# Reshaping a minibinder against peptide deformylase

The target is peptide deformylase from *Pediococcus pentosaceus*, an enzyme that removes the formyl group from newly made proteins. The site is a largely hydrophobic pocket bordered by loops that carry several acidic residues.

Target sequence: MIKMNDITRDGNPVLRKRAEKLTFPLDPKYLKVADEMMEYLKNSQDPAIAEKYHLRAGVGLAAPQIGLSIQMASVLVPGPDNTIDLEETLVNPVIVSQSVQIAALEEGEGCLSVDKDVPGYVPRHDRITVRYQTLDGEEKTIKLRDYPAIVCQHEIDHLKGTLFYDHINKENPLDIEDNAILIG

Starting minibinder, 69 residues: GNSLASREQRRRLNRRFQRYLRRGEGDPEGERLIREFEAIINKPEVTMREFRELARIFREFHKLFRFYL

All structures and binding effects described here are computed, and none has been measured.

The starting binder reaches the pocket with its C-terminal tail, F67, Y68 and L69, whose backbone hydrogen-bonds to target A57, V59 and G110. Its first helix runs past target P78, P80 and Y147, while its third helix meets target E107. Each mutant is built from the best design so far and compared with it, and substitutions always refer to the binder.

## 1. E25D

The predicted effect of E25D is positive. This loop residue only grazes target P47, whether it is glutamate or the shorter aspartate, and its charge is unchanged. Binder R19 gains packing against target P78, but the contacts at position 25 do not explain the improvement. D25 is carried forward.

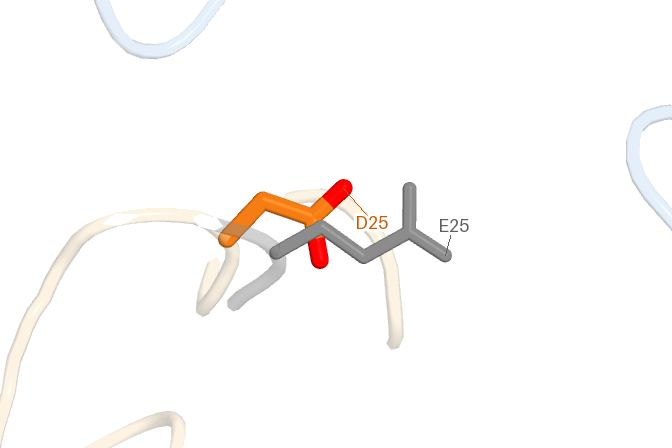
E25D, with the old side chain in gray and the new one in orange; target residues, blue in the close-ups, are too distant to appear here. In every panel, a dashed line is a polar contact in that particular model; the discussion ignores those that don't recur across predictions.

## 2. D25W/F58A

D25W/F58A is disfavored by the calculation and is dropped. Despite its size, the tryptophan merely brushes target P47 and N82. Position 58, in helix 3, has no lasting target contact before or after. Removing its ring may loosen the binder's own core, or the tryptophan may be left exposed, but the pair cannot separate these possibilities.

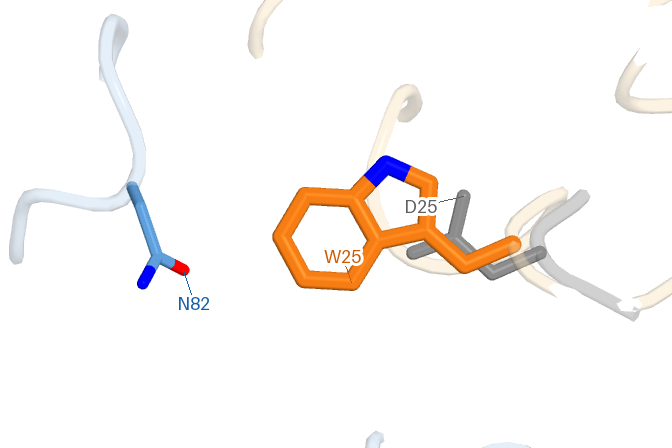
D25W beside target N82.

## 3. L21A

L21A scores about level with the best design so far. Neither leucine nor alanine at this helix 1 position holds a contact with the target, which probably explains why trimming the side chain costs nothing apparent. Neighboring binder R22 picks up packing on target P47 without a clear benefit, and L21 stays.

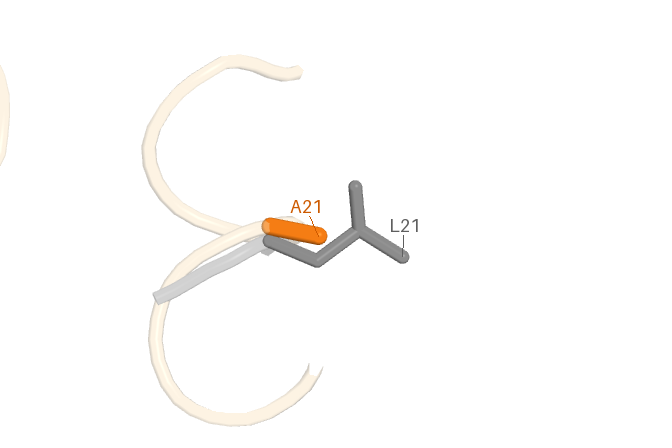
L21A, with no target residue near enough to show.

## 4. R66S/F67I/L69H

R66S/F67I/L69H is predicted to weaken binding greatly, and the mutant cannot be placed reliably on the target. Beforehand, binder R66 makes only glancing contacts, F67 lies against target Q45, A57, V59 and P78, and L69 fills the pocket lined by target V59, L105, I150, V151 and H154. Losing the phenyl ring and offering that pocket a polar histidine are both plausible causes. The tail is left as it was.

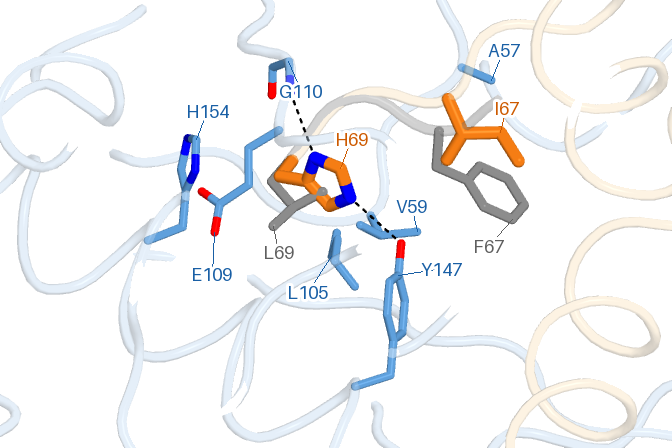
L69H and F67I with target A57, V59, L105, Y147 and H154.

## 5. F67N

F67N scores far below the best design so far. Of the phenylalanine's target partners, Q45, A57, V59 and P78, asparagine retains only V59. Helix 1 also suffers, as binder Q18 loses target P80 and binder R19 loses target P78.

New salt bridges elsewhere, including one from binder R12 to target E106, do not compensate. This single substitution suggests that a large nonpolar ring is needed to span the patch, and perhaps to seat helix 1 beside it. F67 is retained.

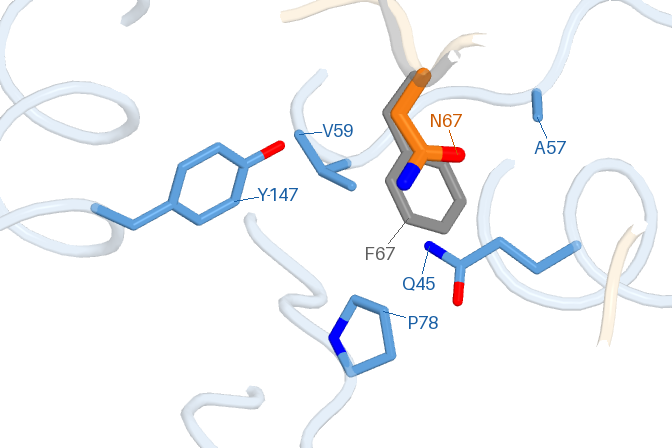
F67N among target Q45, A57, V59, P78 and Y147.

## 6. H62R/L64R

The calculation favors H62R/L64R, and both helix 3 substitutions are kept. Binder H62 simply rests against target E107. Arginine preserves that contact, reaches target G184 and forms salt bridges with target E106 and E107, as suits a long, positively charged side chain facing an acidic loop. Position 64 stays out of contact, so R62 is the likelier source of the gain, although neither substitution is tested alone.

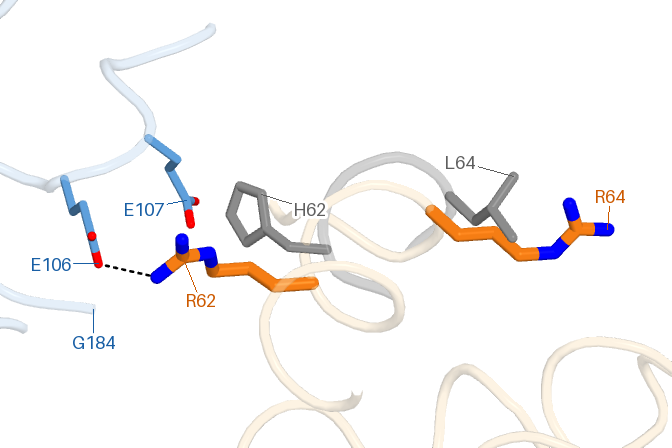
H62R and L64R with target E106, E107 and G184.

## 7. R19W/R22F/F67V

R19W/R22F/F67V has a strongly negative predicted effect and is discarded. Binder R19 and R22 form salt bridges with target D85 and D46, respectively, and the aromatic replacements give up both. They do find other contacts: W19 lies on target V77, Y147 and P148 and hydrogen-bonds to D85, while F22 covers target Q45, A57 and P78.

Those last three are the partners that binder position 67 loses on becoming valine. A ring supplied from helix 1 apparently cannot make up for the combined loss of F67 and the two charges.

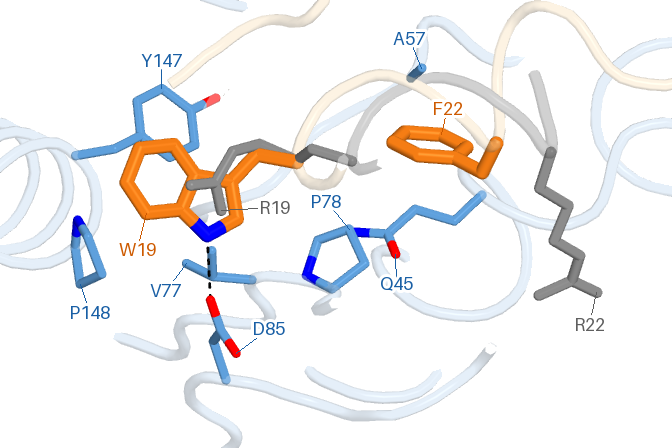
R19W and R22F with target Q45, A57, V77, P78, D85 and Y147.

## 8. R66P

For R66P, the predicted effect is neutral. The arginine, just ahead of the binder's last three residues, skims target A57, E107 to G110, and D117, whereas proline keeps only a faint contact with A57. The tail thus seems to tolerate both the lost charge and a more restricted backbone. The best design so far is unchanged.

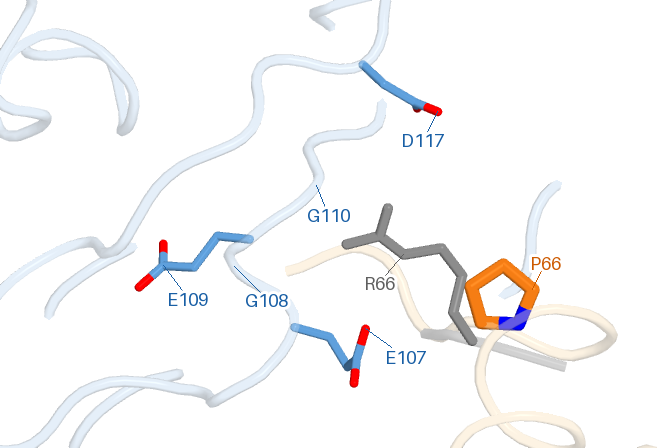
R66P near target E107 to G110 and D117.

## 9. R19Y/F67Y/Y68I

R19Y/F67Y/Y68I is heavily disfavored by the calculation and is not kept. Tyrosine at binder position 19 preserves the hydrogen bond to the backbone of target P78 but loses the D85 salt bridge and the Y147 packing. Binder R15 and Q18 also let go of target P80.

In the tail, Y67 and I68 have the same partners as their predecessors, so those contacts explain little. An added hydroxyl or a branched side chain could fit less well against the same neighbors, but no single substitution can be blamed.

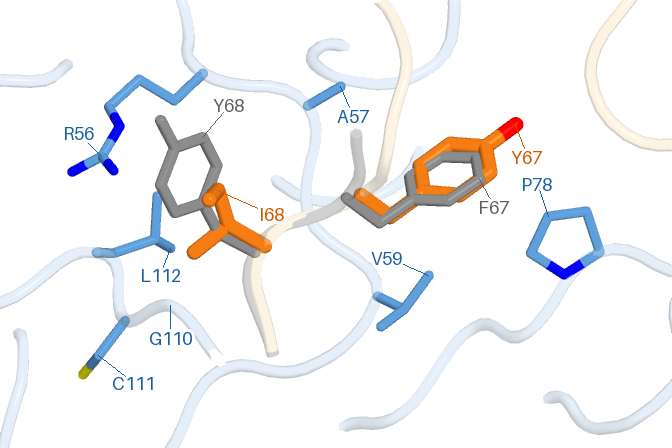
Y68I and F67Y with target R56, A57, V59, P78 and G110 to L112.

## 10. R22S/R62Y/L69N

R22S/R62Y/L69N scores far below the best design so far and is set aside. No dependable bound arrangement emerges, so only the old contacts can guide us. The substitutions remove the arginines that pair with target D46, E106 and E107, and replace the pocket leucine with a polar amide. Asparagine is close to leucine in size but costly to bury, which may add to the loss of charge pairing.

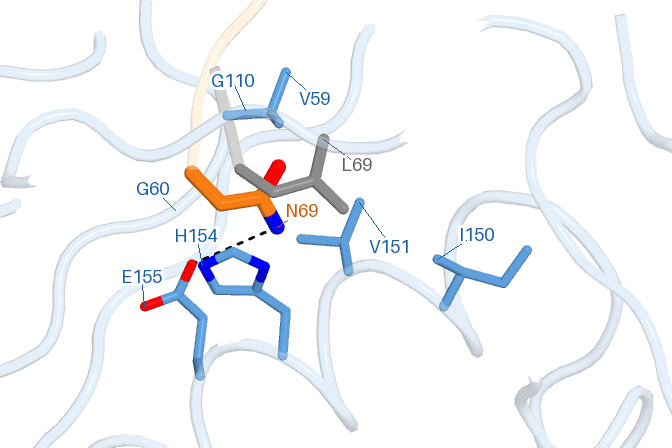
L69N with target V59, G110, I150, V151, H154 and E155.

## 11. Q18R/R62Y/R66P

Q18R/R62Y/R66P is predicted to weaken binding. In helix 1, R18 keeps the glutamine's contact with target P80 and adds a salt bridge to target D81. Binder Y62 still leans on target E107 but cannot form the arginine's salt bridges to E106 and E107. Since R66P alone is neutral, the lost charge at position 62 is a reasonable suspect, though Q18R may contribute. None of the three is adopted here.

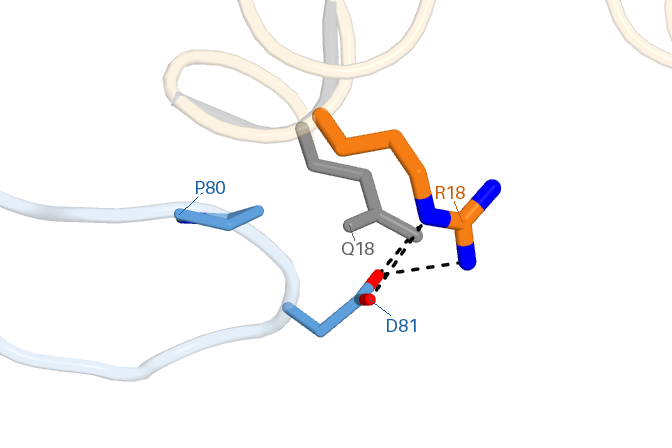
Q18R beside target P80 and D81.

## 12. R66A

R66A leaves predicted binding essentially unchanged. The arginine's fleeting contacts shrink to a light touch on target E107, and new hydrogen bonds from binder Y20 to target E107 and G184 bring no net advantage. Together with the proline result, this suggests that the side chain at position 66 contributes little. The alanine is not carried forward.

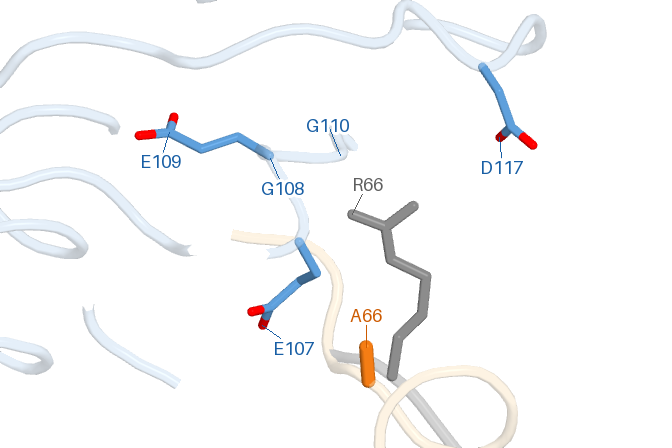
R66A alongside target E107 to G110 and D117.

## 13. R19V/Y68Q

The predicted effect of R19V/Y68Q is negative, so the pair is dropped. Valine sits against target P78, G79 and P80, but has no means of making the arginine's hydrogen bond to P78 or its salt bridge to D85. Binder Q68 keeps the tyrosine's packing partners and backbone hydrogen bonds, and adds hydrogen bonds to target R56 and C111. These additions apparently fail to offset the loss of the arginine, the aromatic ring or both.

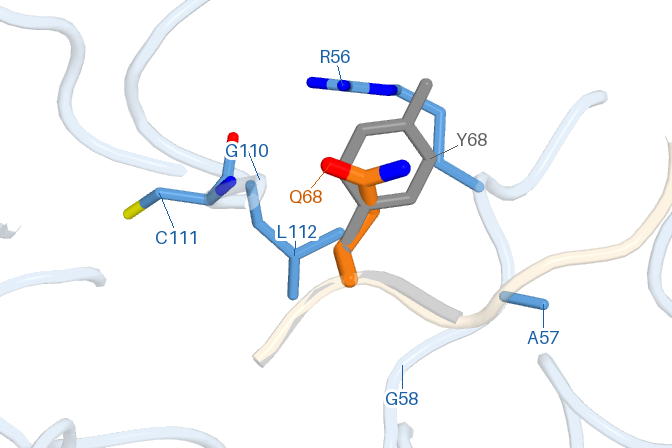
Y68Q between target R56 to G58 and G110 to L112.

## 14. R16W/M48Q/R66P

R16W/M48Q/R66P scores slightly above the best design so far, and all three substitutions are carried forward. At this stage binder R16 hardly reaches target G184, whereas tryptophan settles against target Y147, I183 and G184. Its broad ring suits the aromatic and aliphatic surface there.

Position 48 in helix 3 makes no stable target contact, and R66P is neutral alone, so W16 is the probable contributor, though it is not isolated. The gain may be small because binder R62 loses its salt bridge to target E106, and binder Q18 its hydrogen bond to target D81.

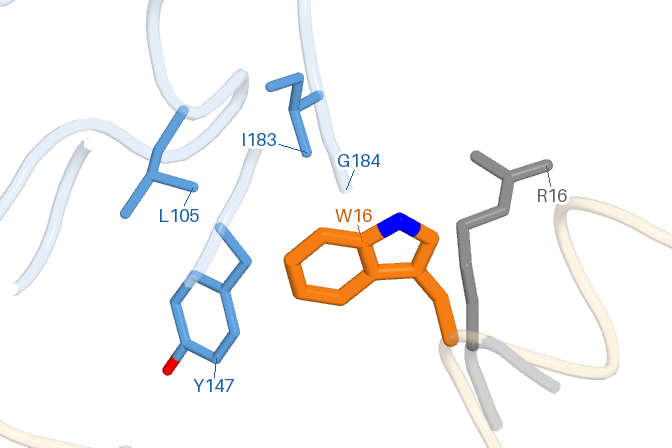
R16W with target L105, Y147, I183 and G184.

## 15. S6T/D25E/F51L

The calculation is indifferent to S6T/D25E/F51L, which is not adopted. Binder positions 6, in a loop, and 51, in helix 3, do not engage the target in either form, and position 25 remains at the fringe of target P47. Restoring glutamate has no evident cost in this company, so the earlier benefit of aspartate may depend on context.

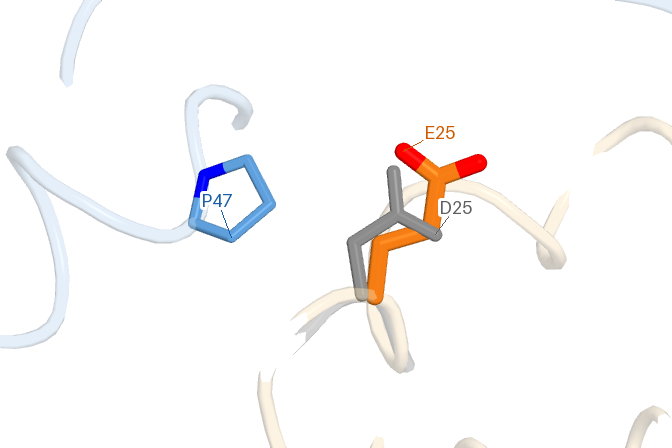
D25E near target P47.

## 16. L69S

L69S is predicted to weaken binding severely, leaving no trustworthy placement of the binder. Leucine contacts target V59, L105, E109, I150, V151 and H154 while its backbone hydrogen-bonds to target G110. Serine is presumably too small and polar to fill this pocket.

Here the substitution stands alone, so the loss can be assigned to position 69. The mutants containing histidine or asparagine there behave the same way, consistent with a need for a hydrophobic anchor. L69 stays.

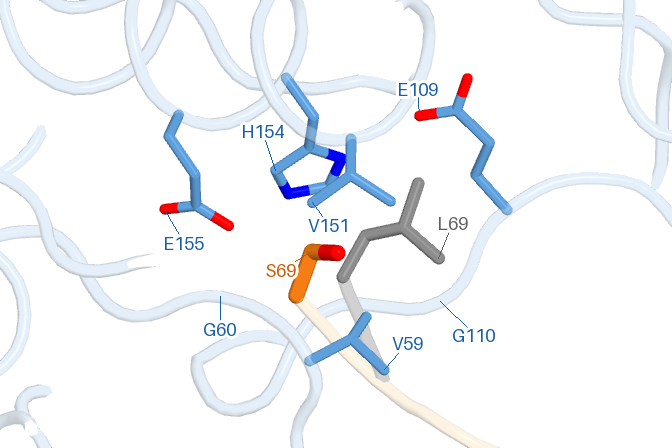
L69S with target V59, E109, G110, V151, H154 and E155.

## 17. Y68E

Y68E is strongly disfavored by the calculation, and the tyrosine is retained. Binder Y68 hydrogen-bonds to target R56 and lies against R56, G110, C111 and L112. Glutamate keeps those neighbors and the backbone hydrogen bonds to target A57 and V59, and even forms a salt bridge with R56.

The local contacts therefore do not explain the result. Partly burying a charge may cost more than the salt bridge returns, and glutamate offers less packing surface than a ring. Farther away, binder R15 and R62 lose packing on target P80 and E107, respectively.

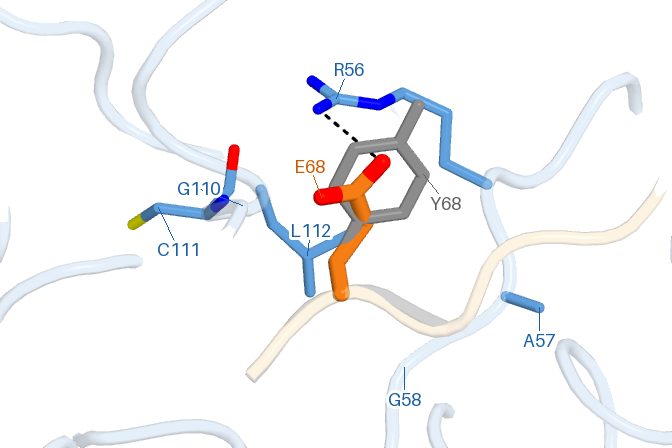
Y68E with target R56 to G58 and G110 to L112.

## The final design and what the target wants

The best design overall is mutant 14, which carries R16W/E25D/M48Q/H62R/L64R/R66P. It scores far above the starting design, and its interface is predicted with confidence.

Final sequence: GNSLASREQRRRLNRWFQRYLRRGDGDPEGERLIREFEAIINKPEVTQREFRELARIFREFRKRFPFYL

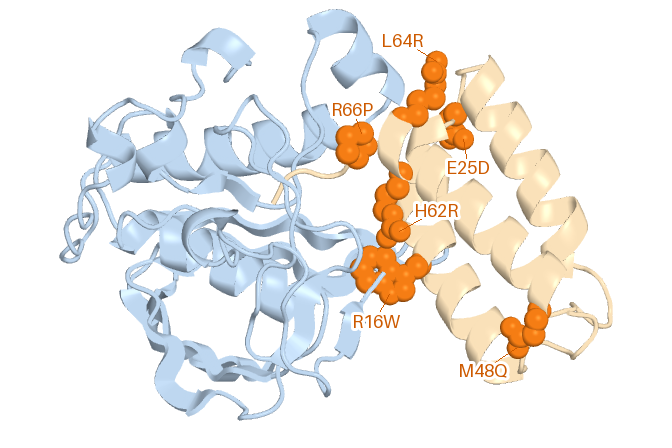
The final complex, with the target in pale blue, the binder in pale orange and side chains that differ from the start as orange spheres.

Above all, the predictions favor a binder tail that combines backbone hydrogen bonds with nonpolar packing. That means leucine at 69 in the hydrophobic pocket, phenylalanine at 67 across target Q45, A57, V59 and P78, and tyrosine at 68 between target R56 and L112. A single polar or charged replacement at each position is enough for a large predicted loss.

Around this anchor, the calculation favors arginine at binder positions 19 and 62, facing target D85 and E107, and more tentatively tryptophan at 16 against target Y147 and I183. These preferences are inferred from combined substitutions and are less certain. Binder positions 21 and 66 tolerate the replacements tried alone.

The predictions argue against shrinking the last three side chains or making them more polar, and against trading R19 or R62 for uncharged residues. They also caution against judging a mutant by its new hydrogen bonds or salt bridges, since several mutants gain them and still score below the design they came from.